Nanobody mutations against a periplasmic or secreted lipoprotein

The target was a periplasmic or secreted lipoprotein with this sequence: MRLPRNLSGQRLIYLLKIFGYQVTRQTGSHIRLTTLEMGEHHMTIPQHNALRVGTLSVILTDVAQHFQMSKEEVIEQLFKDEP

The starting nanobody was: EVQLVESGGGLVQPGGSLRLSCAASGFTFRDYFMSWVRQAPGKGLEWIGRILVPGFTRYNPSLKSLVTISRDNSKNTLYLQMNSLRAEDTATYYCAREDINRNRIVEYSLDAIDYWGQGTTVTVSS

Here is the predicted structure of the unmutated complex.
């Protein structure tokens, strides 16, 4: 599964809801997400129309580490229905 | 046309184990959080736990040692395994579907539930 090229920050925020992430703060162009699943965890997502691949990769690694999954497993869960 | 049908309830001895099943239809099961809720006779609803789309679980802390929730997306089926049952676990057990858009950062809320099953009754009796 490859990373999407044109994923917006808003679309990523929506997709991350499957891991229980919800918006808890917005500061300028950045949105803070919080999940209680597998323990409390926070992340910050830039509100860009297209996330850079490096930024997306770091976010997915952070999710994977929290949920004790491989990065590939996170990608499969988030993007299984993406074109 | 969303349907949730629980089964596997019945009479069980104290200390025993029981697995409940919930057959889901009318929606794309793998895309939804699912939960179990119970109601003892004459009591209010008690949230047992939930299972996320990726399969991670969170439990009511008072029940965490007694229950395990699992799902089989290929069979559209949710499971509740209960062990070391006590008389106080006598209740009607409900399968429930959660809307991820109504989920909030709160510990134990029924507010996200949009569909309920009919329930299956478990009686724990000597």
């Amino acid at each position: 599964m490859r990373l999407p090229r044109n994923l917006s920050g808003q679309r990523l925020i929506y997709l991350l809801k499957i891991f229980g992430y919800q918006v808890t703060r917005q500061t300028g162009s950045h949105i803070r997400l919080t999940t209680l699943e597998m323990g409390e965890h926070h992340m910050t997502i830039p509100q860009h129309n297209a996330l850079r691949v490096g930024t997306l990769s770091v976010i997915l690694t952070d999710v994977a580490q929290h949920f004790q999954m491989s990065k590939e497993e996170v990608i499969e869960q988030l993007f299984k229905d993406e074109p | 046309e969303v349907q949730l049908v629980e089964s596997g309830g019945g009479l069980v001895q104290p200390g025993g184990s029981l697995r409940l099943s919930c057959a889901a239809s009318g929606f794309t099961f793998r895309d939804y959080f699912m939960s179990w809720v119970r109601q003892a006779p004459g009591k209010g609803l008690e949230w047992i736990g939930r299972i996320l789309v990726p399969g991670f679980t969170r439990y009511n802390p008072s029940l965490k040692s007694l229950v395990t929730i699992s799902r089989d997306n290929s069979k559209n089926t949710l499971y509740l395994q209960m062990n070391s049952l006590r008389a106080e676990d006598t209740a009607t057990y409900y399968c429930a579907r959660e809307d991820i858009n109504r989920n909030r950062i709160v510990e134990y809320s029924l507010d996200a539930i949009d569909y309920w099953g009919q329930g299956t009754t478990v009686t724990v009796s000597s």

All structures and binding changes described here were predicted by computation, not observed in an experiment.

The first candidate carried V53P in CDR2, where the valine lay against target I18. Computed binding went up, and this became the parent. The proline kept the I18 contact, so the gain may have come from its ring stiffening the loop beside binder P54. Binder D31 also moved away from the like charge of target D81.

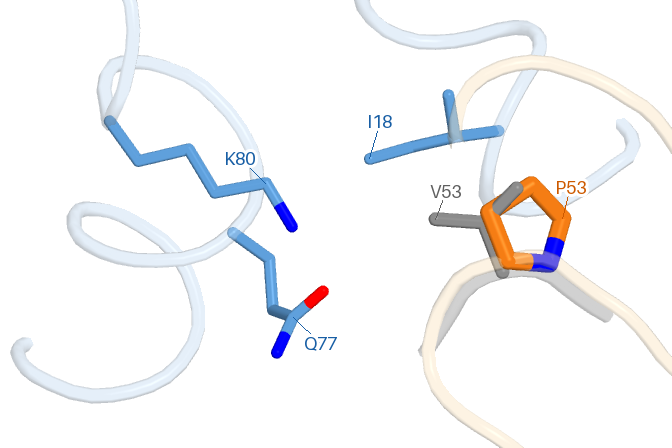
V53P with target I18, Q77 and K80, the old side chain in gray, the new in orange and target residues in blue. Here and below, any dashes link polar atoms that lie close in one sampled model; only those that persist from model to model count as bonds in the text.

Next came P53A/R102L/Y108L. In the parent, P53 rested on target I18, R102 grazed target Q22, and Y108 had no lasting contact. Together the mutations sent computed binding down, and they were dropped. A53 still met I18, L102 made a backbone hydrogen bond to Q22, and L108 stayed unengaged. Losing proline's rigidity was a plausible cause, but the effects could not be separated.

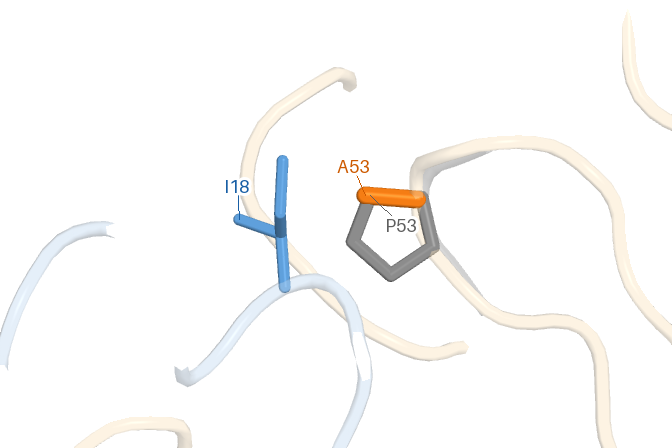
P53A beside target I18.

N103Q lengthened a CDR3 amide that only brushed target Q22. Computed binding held about level, so the parent stayed. The glutamine settled against Q22, but the closer contact apparently added little.

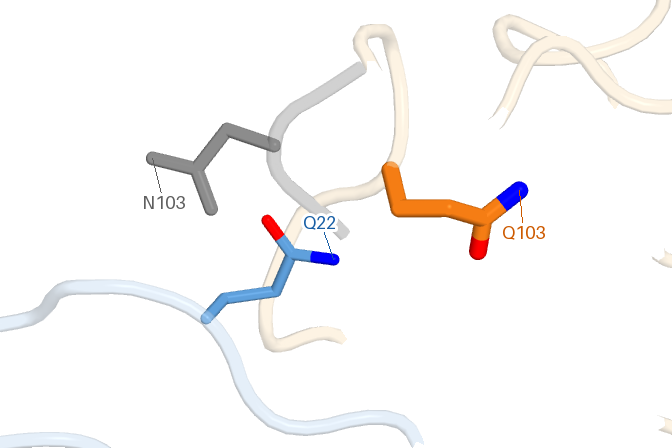
N103Q with target Q22, the old binder laid onto the new pose.

N103L replaced the same asparagine, at the fringe of target Q22, with a hydrophobic residue. There was little change in computed binding, and N103 was retained. Leucine also leaned on Q22, suggesting that polarity mattered little here.

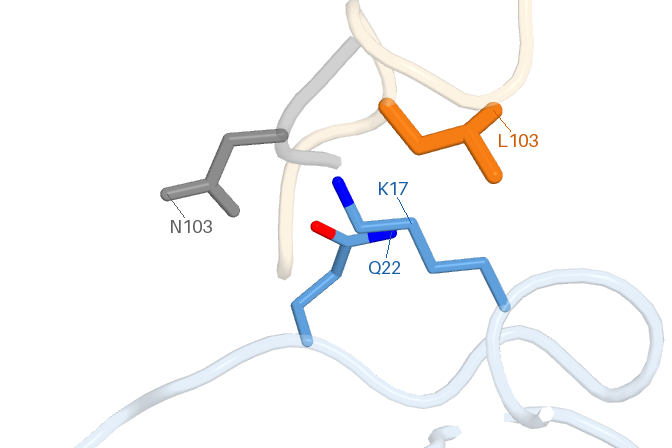
N103L with target K17 and Q22, the old binder laid onto the new pose.

R50E reversed the charge of a CDR2 arginine that formed a salt bridge with target E37. Computed binding stayed about the same, and the mutation was not kept. E50 sat near the like charge of E37, so the contacts did not explain the absence of a penalty.

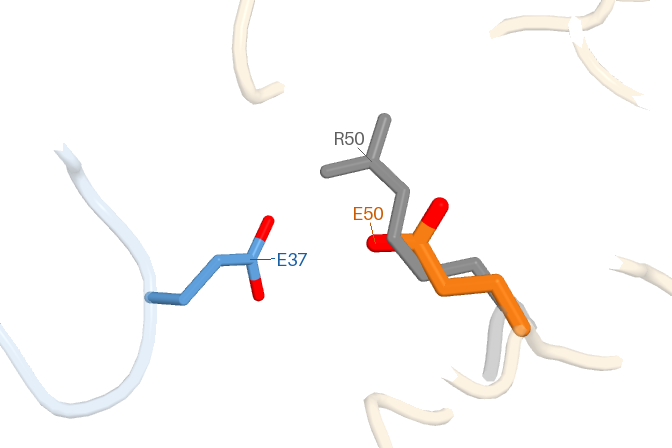
R50E beside target E37.

In CDR1, F33N removed an aromatic ring that covered target I18 and G20. Computed binding went down, and F33 stayed. The asparagine only skimmed target K17, while binder I100 shifted from K17 to target Y14. A small polar side chain probably could not replace the ring's hydrophobic contact at the end of this target helix.

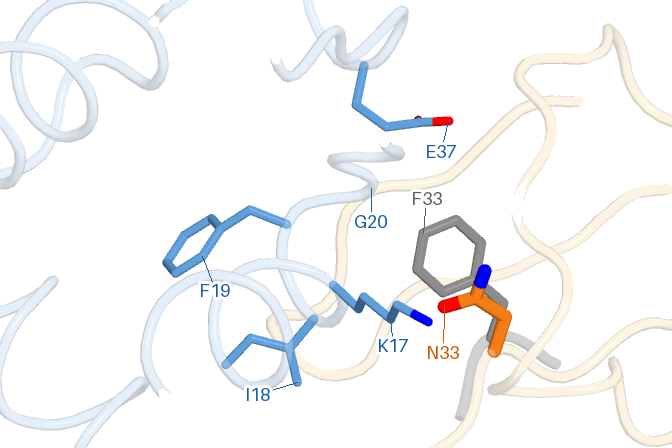
F33N with target K17, I18, F19, G20 and E37.

F33R/L52W/I100V changed all three CDRs. F33 had lain on target I18 and G20, L52 on target F19 and E37, and I100 on target K17. Computed binding went down sharply, and the candidate was discarded. Its placement on the target was too uncertain for contacts to be read. A charge at 33 or extra bulk at 52 might have disrupted the hydrophobic patch, though no single mutation could be blamed.

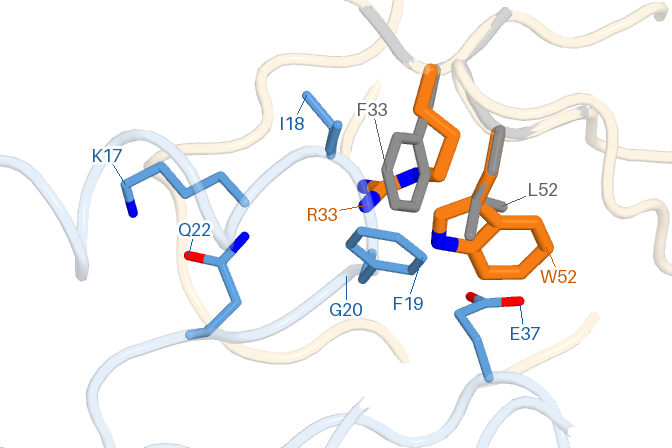
L52W and F33R near target I18, F19, G20 and E37, the variant laid onto the earlier design's pose.

R102Y put an aromatic ring in place of the CDR3 arginine that grazed target Q22. This left computed binding essentially unchanged, and the parent stood. The tyrosine was just as peripheral, which probably explained why the lost charge mattered little.

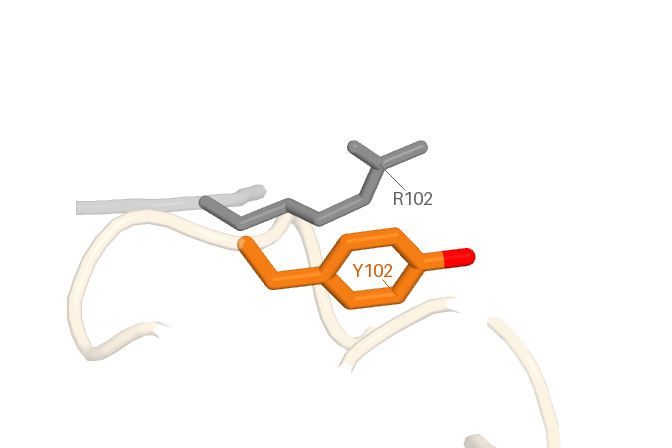
R102Y, with no target residue close enough to draw.

P53G took away the ring that rested on target I18. Computed binding went down, so proline was kept. Glycine made no stable contact with the target, and it probably loosened the loop as well.

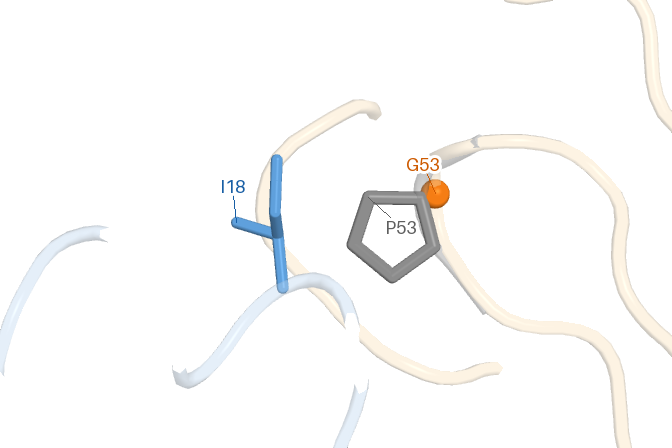
P53G beside target I18.

N101T altered a CDR3 asparagine in marginal contact with target K17. Computed binding hardly moved, and the mutation was set aside. Threonine found no consistent partner, suggesting that the light touch on K17 had contributed little in this parent.

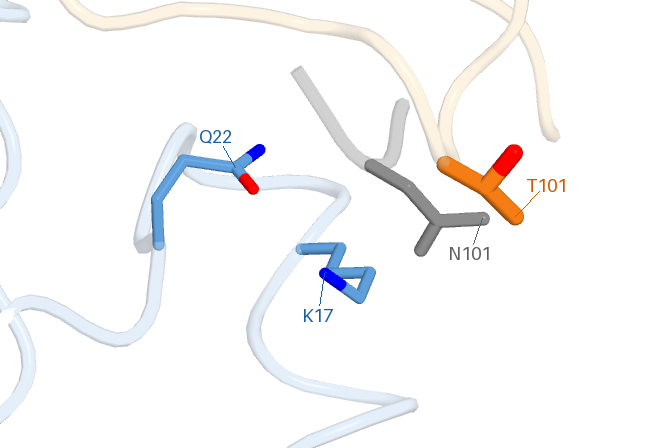
N101T with target K17 and Q22.

D31R reversed the charge of a CDR1 aspartate that just reached target Y14 and I18. Computed binding went up, making V53P/D31R the parent. The arginine lightly touched a wider area, spanning target Y14, L15, I18, L78, D81 and E82. Its length, and a positive charge near the acidic D81 and E82, probably suited this site better.

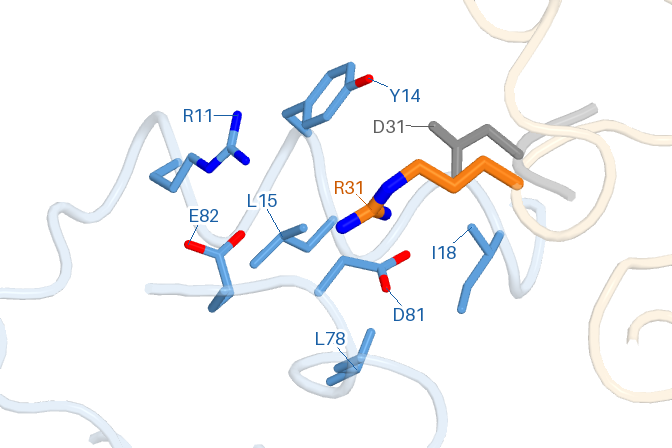
D31R with target R11, Y14, L15, I18, L78, D81 and E82.

N103Q was tried on this parent, where N103 still only brushed target Q22. The result was no appreciable change in computed binding, and asparagine remained. Glutamine made glancing contact with target Q22 and V23, seemingly too little to matter, while binder R31 settled onto target L15.

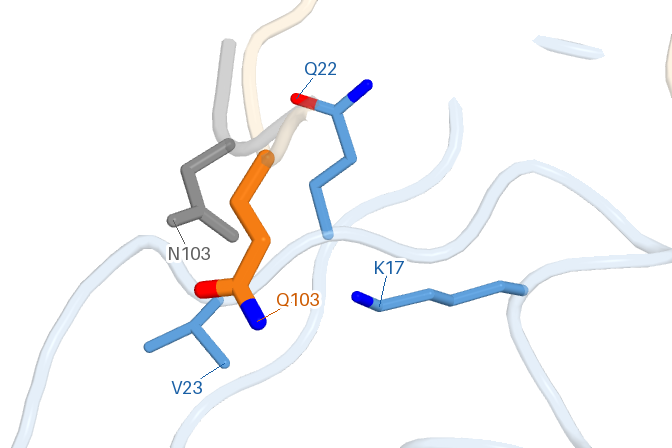
N103Q with target K17, Q22 and V23.

I100L moved the branch point of a CDR3 side chain that lay along target K17. Computed binding was about even with the parent, which was kept. Leucine only skimmed target K17 and Q22, so close packing from this position appeared dispensable.

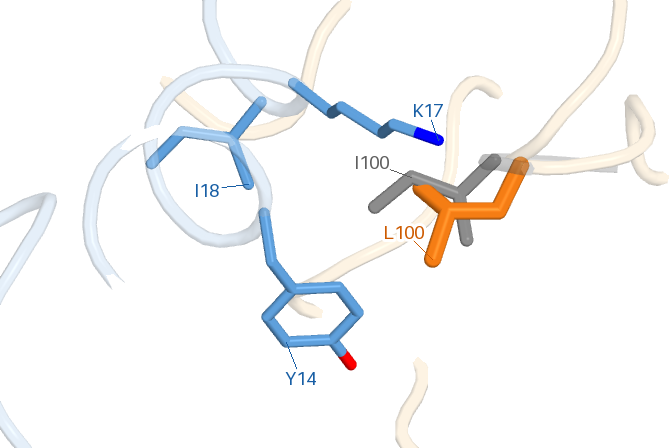
I100L with target Y14, K17 and I18.

I100L/N103Q/Y108P combined CDR3 mutations at I100, which lay on target K17, N103, which brushed target Q22, and the unengaged Y108. Computed binding stayed roughly flat, and none was carried forward. L100 met target Y14, Q103 hydrogen-bonded to Q22, and P108 had no lasting contact, while binder F33 lost target G20. Gains and losses may have cancelled.

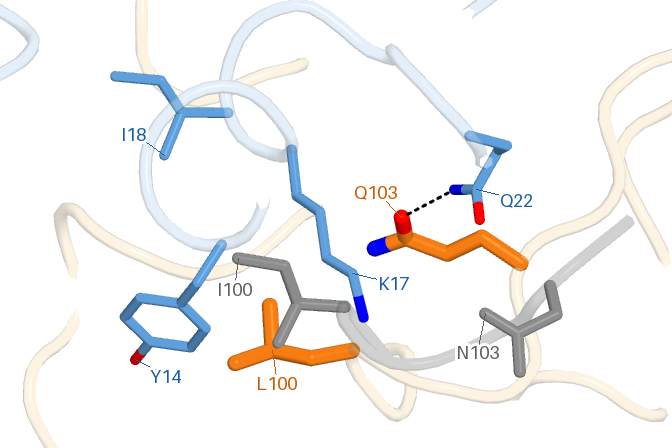
I100L and N103Q with target Y14, K17, I18 and Q22.

R30K/I100P/I105L followed. R30 in CDR1 formed a salt bridge with target D81 but sat near the positive target K80. I100 lay on target K17, and I105 on target T34 and L36. With these mutations computed binding went up, and all three joined the parent. K30 kept the salt bridge and hydrogen-bonded to the K80 backbone. P100 made a backbone hydrogen bond to target Q22, and L105 covered Q22 as well as T34 and L36. Binder N101 now leaned on K17, and binder N103 lay against Q22 and hydrogen-bonded to the backbone of target G20, which binder F33 no longer touched. Less charge repulsion or a better seated CDR3 could have explained the gain, but no mutation was tested alone.

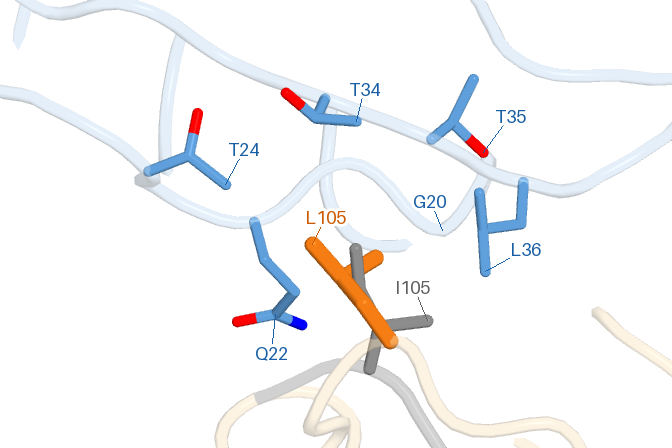
I105L with target G20, Q22, T24, T34, T35 and L36.

N103Q was then made in a parent whose N103 engaged both the target G20 backbone and target Q22. Computed binding remained much the same, and N103 was kept. Glutamine lost the G20 hydrogen bond and scarcely reached Q22. Binder R58 gained a hydrogen bond to the backbone of target L36, which may have compensated.

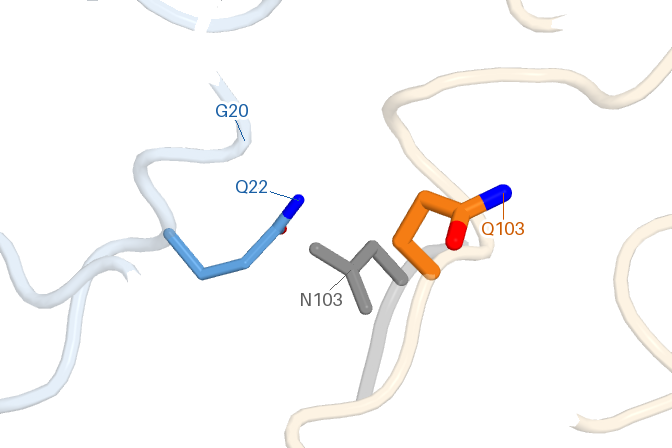
N103Q with target G20 and Q22.

P53L placed a larger, more flexible side chain where proline met target I18. Computed binding went down steeply, and the mutation was rejected. Leucine reached both I18 and target F19, but binder P54 lost its hold on those same residues, and binder K30 lost its salt bridge to target D81. The added bulk probably displaced its neighbor from the helix.

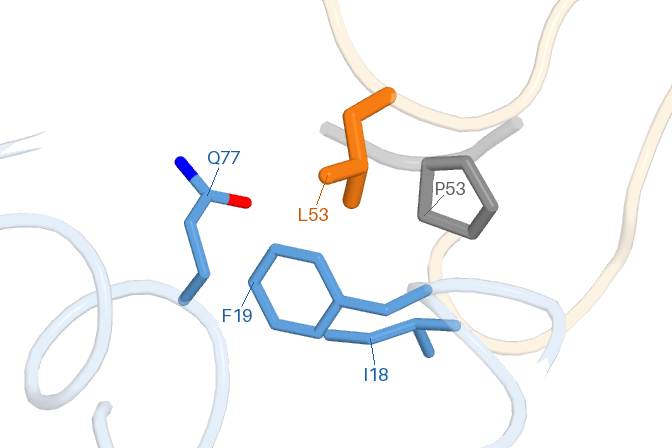
P53L with target I18, F19 and Q77.

The best design overall was R30K/D31R/V53P/I100P/I105L. Its computed binding was far above that of the starting nanobody, and its interface was predicted with moderate confidence.

Its sequence was: EVQLVESGGGLVQPGGSLRLSCAASGFTFKRYFMSWVRQAPGKGLEWIGRILPPGFTRYNPSLKSLVTISRDNSKNTLYLQMNSLRAEDTATYYCAREDPNRNRLVEYSLDAIDYWGQGTTVTVSS

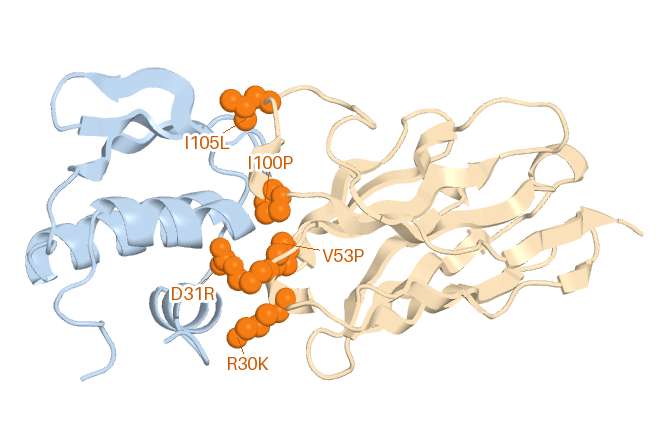
The final complex, with the target in pale blue, the binder in pale orange and side chains that differ from the start as orange spheres.

The predictions favored a hydrophobic center over target I18 and F19, formed by binder F33, L52, P53, P54 and F56, with F56 also reaching target M38, F67 and M69. Position 53 did best with a compact, rigid proline, and position 33 preferred its aromatic ring to a small amide. The case for L52, P54 and F56 rested mainly on contacts, since none was mutated alone.

Around that center, the predictions favored positive side chains at binder 30 and 31, with K30 pairing with target D81 and the long R31 lying along target Y14, L15 and I18. In CDR3, P100 and L105 suited the target strands around Q22 and T34, though they were supported only as a set with K30. Binder R50 and R58 paired with target E37, but the substitutions tried singly at binder 50 and 101 to 103 made little difference. The changes to avoid, by these predictions, were glycine or leucine at 53, a small polar residue at 33, and the combinations P53A/R102L/Y108L and F33R/L52W/I100V.